The target is an HMA domain-containing protein from Candidatus Lambdaproteobacteria.

Target sequence: MKNATLKVEKMKCGGCTSKVEGIAKEFGLAEAKASFETGLLELGFEGDPDLNQLAQKITQAGYPAQLG

Starting nanobody, numbered sequentially along the chain: QVQLVETGGGLVQAGGSLRLSCAASGNDEPFHTMGWYRQAPGKQRELVAAISSLGYTNYADSVQGRFTISRDNAKNAVYLQMNSLTPEDTAVYFCNARTYKSAGASKPEYYWGQGTQVTVSS

Co-folded model of the target and the binder:
Amino acid sequence: MKNATLKVEKMKCGGCTSKVEGIAKEFGLAEAKASFETGLLELGFEGDPDLNQLAQKITQAGYPAQLG
Amino acid sequence: QVQLVETGGGLVQAGGSLRLSCAASGNDEPFHTMGWYRQAPGKQRELVAAISSLGYTNYADSVQGRFTISRDNAKNAVYLQMNSLTPEDTAVYFCNARTYKSAGASKPEYYWGQGTQVTVSS
């Protein structure tokens, strides 16, 4: 299991974190946990998914995201 | 009860092709991800290819360009087209599906098939 973290802005509640986590899961990541307290999205996966593309999709959903 | 049934394994000469199929039953919604893992004797099970419900694919480096994964969400099925096979592709291939029990679950539920043998002779 490989791990990575994205920095994600503008998450203000559990609804925001659930939406961000859902995007990662639909993108095909195995594990996704977001915290609006830290502004971090922690990811678990195998293989080499395109994490830059995931960050772009999260950003397009209204949550500016970048590899951190 | 989720059940995954693989078909399409067998013996093939090097350079040949095989197509694996896996049908899933027992889940009301499409799985978040379906895919294929393989395990050769004495090795750990490894990811071969995965495809999300939205069609995003993820391939192991060793099969990139030779294998193609696809899925049919309506049939709850996933397929692996394997071209340009080599003896190093010999393994038991396992169908895999991932889903989440709730919207808040951070870790998936994993389901596995029983495996189908692929043997590539030189």

All structures and binding outcomes here are predictions, with no affinity measurements behind them.

Trial 1 makes the change S52D in CDR2, and predicted affinity decreases. The original serine hydrogen-bonds to the backbone of target E26, while the variant cannot be placed reliably on the target. Aspartate probably suits this spot poorly because it cannot donate a hydrogen bond and brings negative charge near a glutamate.

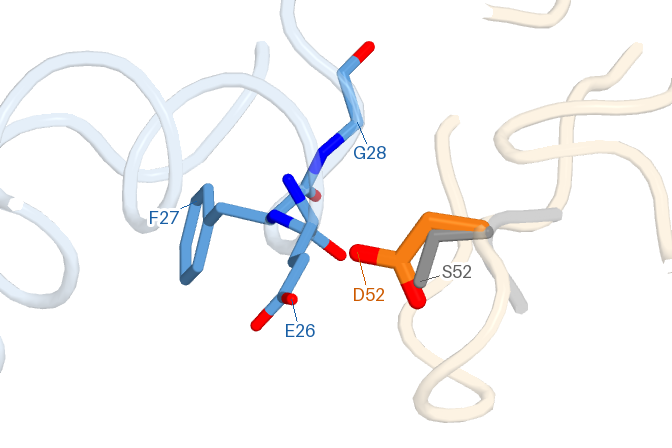
S52D is overlaid on the earlier pose beside target E26, F27 and G28, with the old side chain gray, the new one orange and target residues blue. These views use one predicted model apiece and draw its polar contacts as dashes; some don't hold up in repeat predictions, and the text doesn't count them.

Trial 2 tries L54H+Y56L in CDR2. Predicted affinity decreases, and the binding mode becomes uncertain. In the starting design, L54 rests against target E26, while Y56 lies against target F27, Q53 and K57 and hydrogen-bonds to K57. Leucine lacks the tyrosine's ring and hydroxyl, and histidine makes position 54 more polar; either could be responsible.

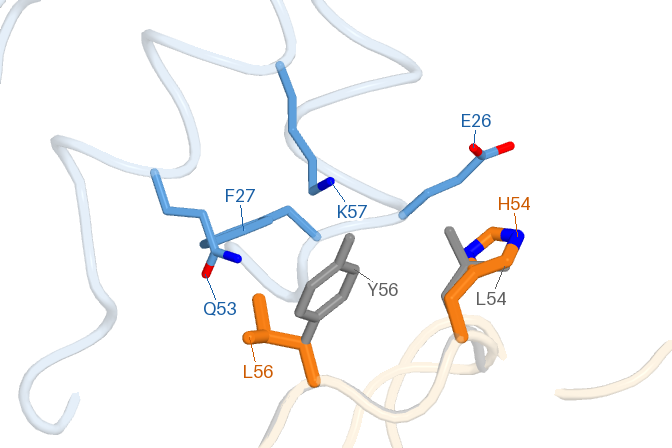
L54H+Y56L is overlaid on the earlier pose with target E26, F27, Q53 and K57.

In trial 3, G104Q in CDR3 decreases predicted affinity. The glycine only grazes target K25, yet with glutamine no dependable complex emerges. Its neighbors A103 and A105 both hydrogen-bond to K25 through their backbones, so glycine may allow a loop shape that serves those bonds.

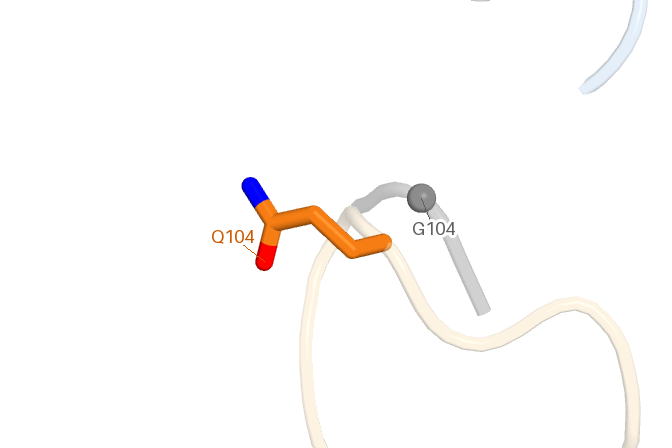
G104Q is shown with no target residue close enough to draw.

Trial 4 combines L54F+Y56H+S102D, and predicted affinity decreases. With the pose unresolved, it is unclear whether phenylalanine keeps the contact with target E26 or the smaller histidine ring covers target F27, Q53 and K57. In CDR3, S102 has no stable contact to lose, though aspartate adds charge. The three effects cannot be separated.

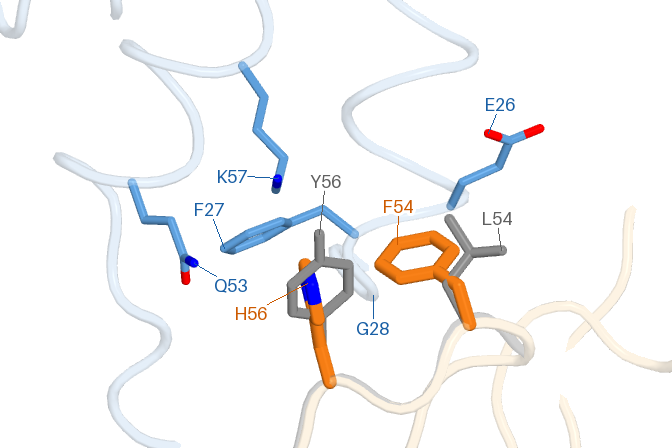
L54F+Y56H is overlaid on the earlier pose with target E26, F27, G28, Q53 and K57.

With H32K+S53R in trial 5, predicted affinity increases. In CDR1, K32 keeps the histidine's contact with target K25 and also reaches target E26, forming a salt bridge. In CDR2, R53 makes another salt bridge to E26, where serine had no lasting contact. Long, positive side chains plausibly complement this acidic helix residue, though their separate contributions are unknown. Both changes carry forward.

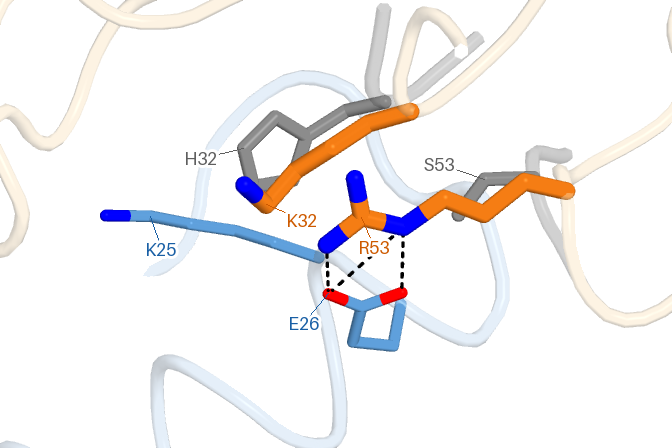
H32K+S53R is shown with target K25 and E26.

Trial 6 tests K32N against this new best design so far, and predicted affinity decreases. The shorter, neutral asparagine trades the salt bridge to target E26 for a hydrogen bond and no longer leans on target K25. CDR3 also loosens: binder R98 leaves target A30, and binder A103 and S106 lose backbone hydrogen bonds to target K25 and A32, respectively. Either effect could contribute, and lysine stays for now.

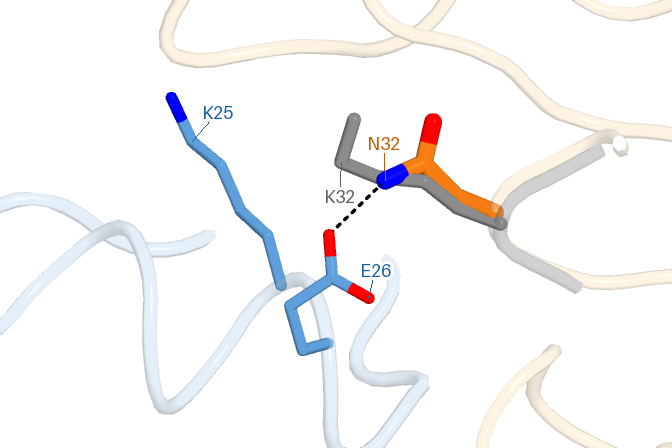
K32N is shown with target K25 and E26.

Trial 7 introduces P108A in CDR3, which increases predicted affinity. Both residues sit against A30 in a target strand, but alanine adds a backbone-to-backbone hydrogen bond with it. Proline has no amide hydrogen, so replacing it likely helps the loop pair with the strand. Binder T33 and Y100 gain hydrogen bonds to the backbones of target G28 and E31, respectively, and binder Y110 meets A30 as R98 moves off it. The change is kept.

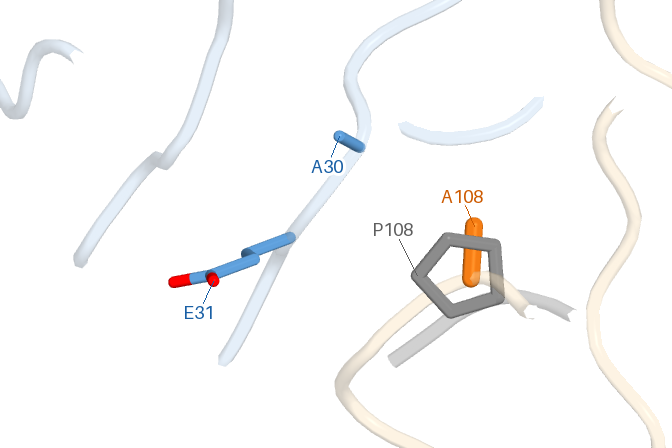
P108A is shown with target A30 and E31.

For K32N+K101P+S106T in trial 8, predicted affinity increases. Binder T106 keeps the serine's backbone pairing with target A32 and contact with target K33, and now also nestles against A32. Binder Y100 gains contact with target A30. Position 101 has no persistent target contact before or after, while N32 gives up the salt bridge and merely brushes target K25 and E26.

Threonine favors strand conformations and proline may stiffen CDR3, which could offset the lost bridge. Since K32N alone lowered predicted affinity in trial 6, the gain may come from its companions or the altered background. All three enter the best design so far.

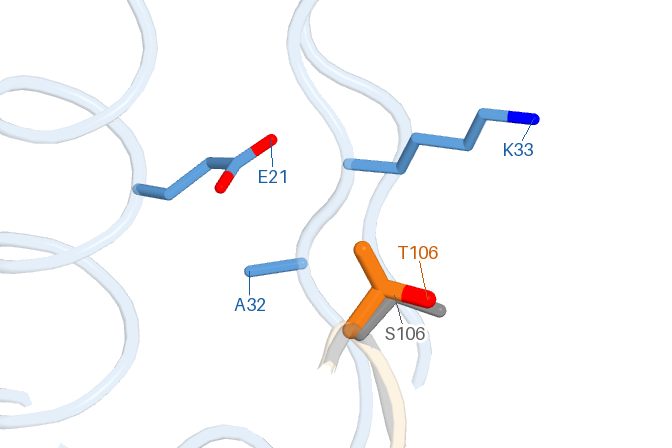
S106T is shown with target E21, A32 and K33.

Trial 9 makes T33V in CDR1, and predicted affinity decreases. Valine is similar in shape to threonine and still touches target G28, but has no hydroxyl to hydrogen-bond with its backbone. Binder Y100 also loses contact with target A30. A polar group seems better suited beside this stretch of target backbone.

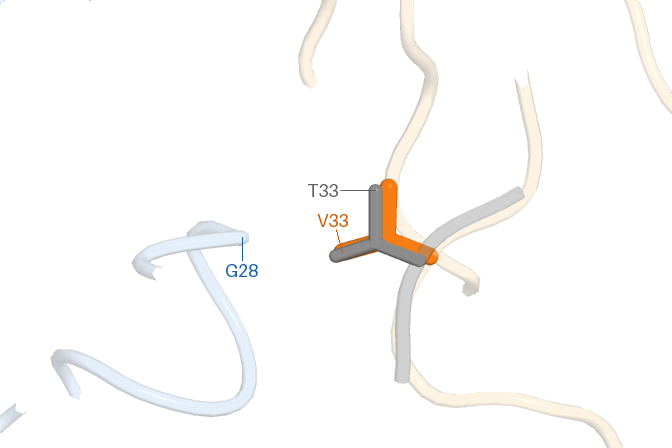
T33V is shown with target G28.

In trial 10, S52R+Y100R decreases predicted affinity sharply and leaves no trustworthy pose. The changes disturb two well-connected positions: S52 bonds to the backbone of target E26, and Y100 lies against target K25 and A30 while bonding to the backbones of L29, A30 and E31. Arginine may be too bulky at 52 or a poor substitute for the ring at 100. Positive charge near E26 is evidently no guarantee of a gain.

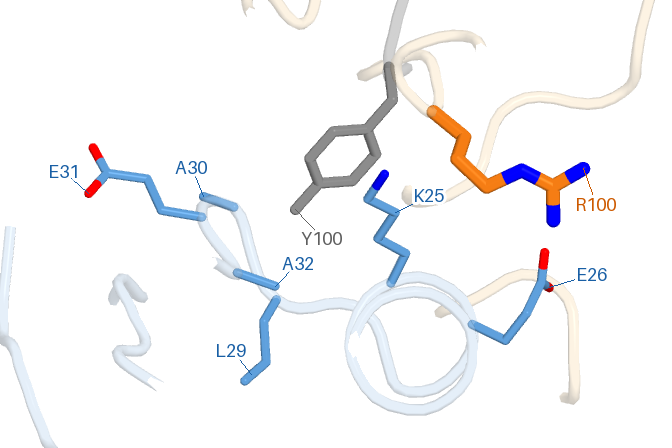
Y100R is overlaid on the earlier pose with target K25, E26, L29, A30, E31 and A32.

Trial 11 pairs S102G+K107R in CDR3. Predicted affinity decreases greatly, and the nanobody's placement is unreliable. Beforehand, S102 only skims target K25, and K107 rests on target E31. Glycine might loosen the loop, or arginine's broader tip might fit poorly, but these modest contacts do not explain so large a loss.

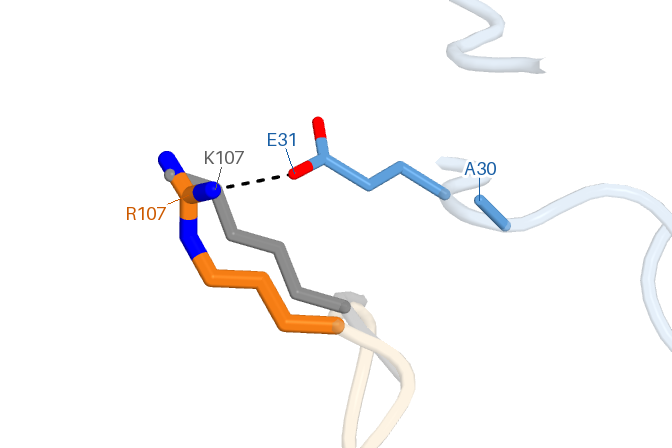
K107R is shown with target A30 and E31.

Trial 12, T33V+R53S+Y110R, brings a large decrease in predicted affinity. Binder V33 again touches target G28 without the hydrogen bond, and binder S53 cannot keep the salt bridge to target E26. R110 forms a new bridge to target E46 in place of the tyrosine's contact with A30. Binder Y100 also loses its A30 contact and its bond to the E31 backbone. The drop exceeds that of T33V alone, suggesting that the new charge pair does not repay the other losses.

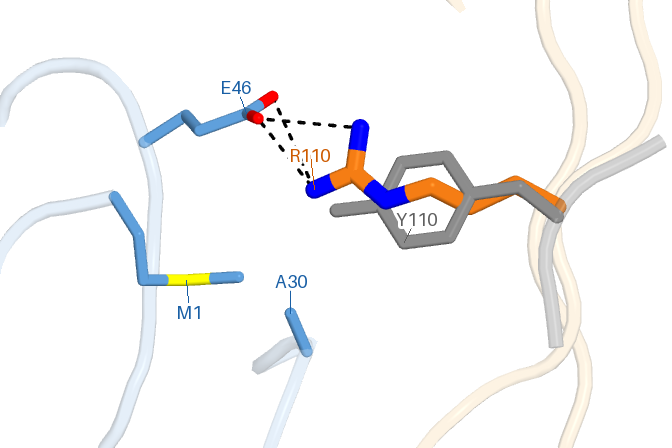
Y110R is shown with target M1, A30 and E46.

With T99D in CDR3, trial 13 increases predicted affinity. Neither threonine nor aspartate holds a contact with the target, so the effect is presumably indirect, perhaps through loop shape. Binder N32 gains a hydrogen bond to the backbone of target K25, and binder R98 returns to target A30. Binder T33 loses its bond to target G28, so that bond appears dispensable here. D99 joins the best design so far.

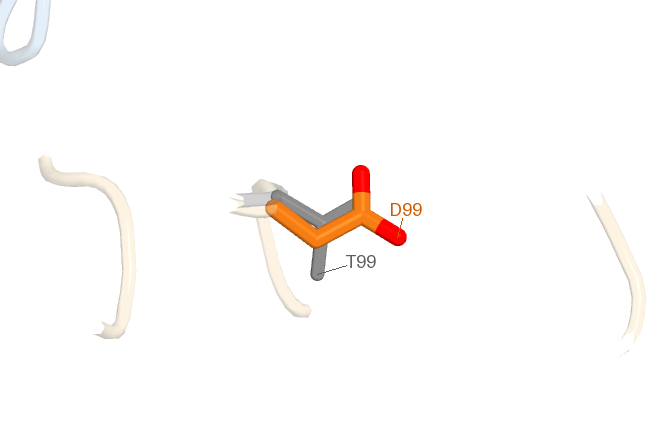
T99D is shown with no target residue close enough to draw.

Trial 14 tries R53S+Y56R, and predicted affinity decreases steeply, with no convincing binding mode. Serine removes the charge that pairs with target E26. Arginine replaces the ring that covers target F27, Q53 and K57, and could be repelled by K57. Both are plausible causes, and this trial does not distinguish them.

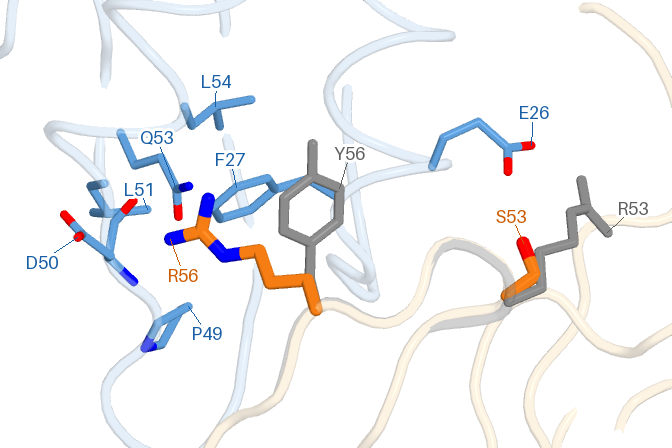
R53S+Y56R is overlaid on the earlier pose with target E26, F27, P49, D50, L51, Q53 and L54.

Under R53A+A103H in trial 15, predicted affinity decreases. Binder A53 no longer engages target E26, and binder R98 loses its hydrogen bond to the backbone of target G28. H103 retains the alanine's bond to target K25, as that bond uses the binder's backbone. The missing salt bridge is a likely cause, though a cost from histidine cannot be excluded.

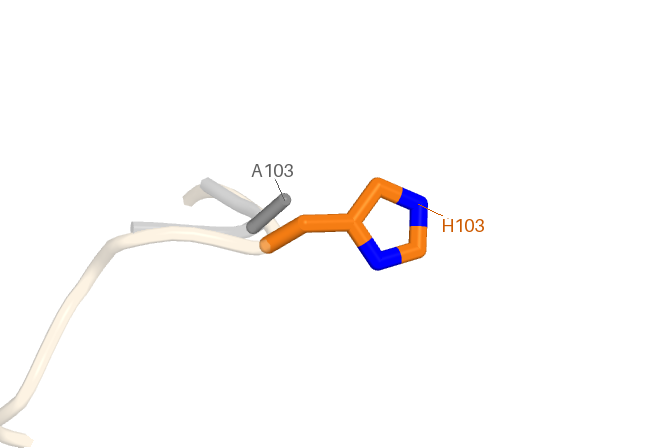
A103H is shown with no target residue close enough to draw.

Trial 16 places A105D in CDR3, decreasing predicted affinity. The backbone hydrogen bond to target K25 survives, but the aspartate forms no salt bridge with that lysine. Elsewhere, binder N58 loses contact with target G47. These small differences offer no clear explanation.

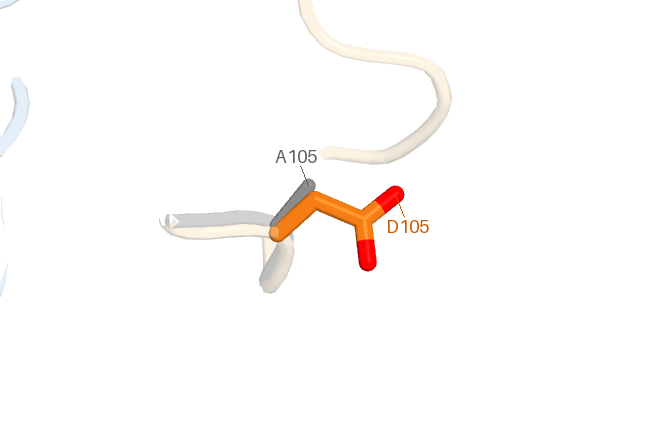
A105D is shown with no target residue close enough to draw.

In trial 17, Y56D causes a large decrease in predicted affinity. The tyrosine's contacts with target F27, Q53 and K57 vanish, and the aspartate, instead of pairing with K57, only faintly contacts target T5 and G68. Binder L54 leaves target E26, and binder R98 and Y110 leave target A30, suggesting a shifted pose. This single change supports the idea that the tyrosine anchors CDR2.

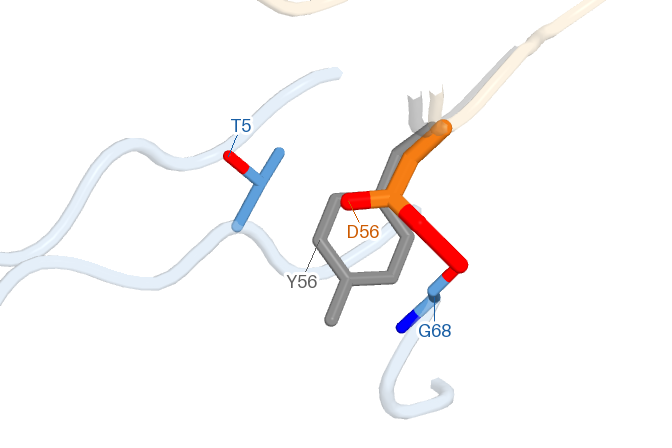
Y56D is shown with target T5 and G68, with the old binder overlaid on the new pose.

The best design overall is the one from trial 13, carrying H32N+S53R+T99D+K101P+S106T+P108A. Its predicted affinity is far above that of the start, and its interface is modelled with confidence.

Final sequence: QVQLVETGGGLVQAGGSLRLSCAASGNDEPFNTMGWYRQAPGKQRELVAAISRLGYTNYADSVQGRFTISRDNAKNAVYLQMNSLTPEDTAVYFCNARDYPSAGATKAEYYWGQGTQVTVSS

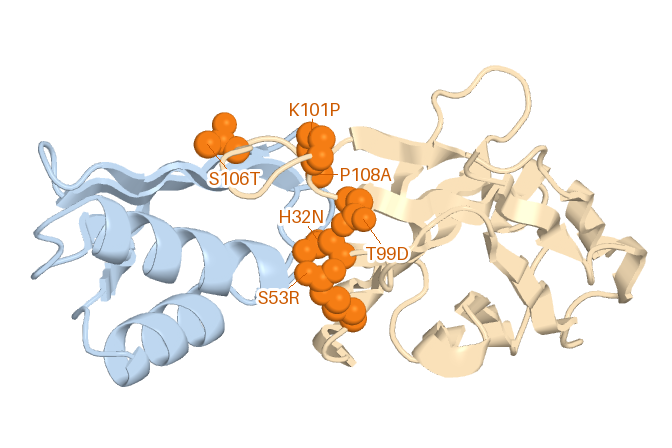
The final complex has the target in pale blue, the binder in pale orange and the side chains that differ from the start as orange spheres.

Against this target, the predictions favor a CDR2 with a small hydrogen-bond donor at 52, arginine at 53 to pair with target E26, leucine at 54 and tyrosine at 56 against target F27, Q53 and K57. Every variant replacing Y56 or R53 has lower predicted affinity, although only Y56 is replaced on its own. In CDR1, threonine is preferred to valine at 33, while the value of a positive charge at 32 seems to depend on context.

In CDR3, they favor tyrosine at 100 and a loop whose backbone bonds to target K25 and pairs with the strand around target A30 and A32. That means glycine at 104, small residues at 103 and 105, and alanine rather than proline at 108. Aspartate at 99 appears to help indirectly, while P101 and T106 are supported only as part of a combination. Binder Y37, L47 and N58 hold the target's E46 to P49 loop, and R98 meets target G28 and A30, but none of these is varied.

The predictions argue against aspartate at binder positions 52, 56 or 105, and against giving up the tyrosines at 56, 100 or 110 in combinations that add positive charge. New charges appear most useful when they reach a partner while preserving the aromatic contacts and backbone pairing.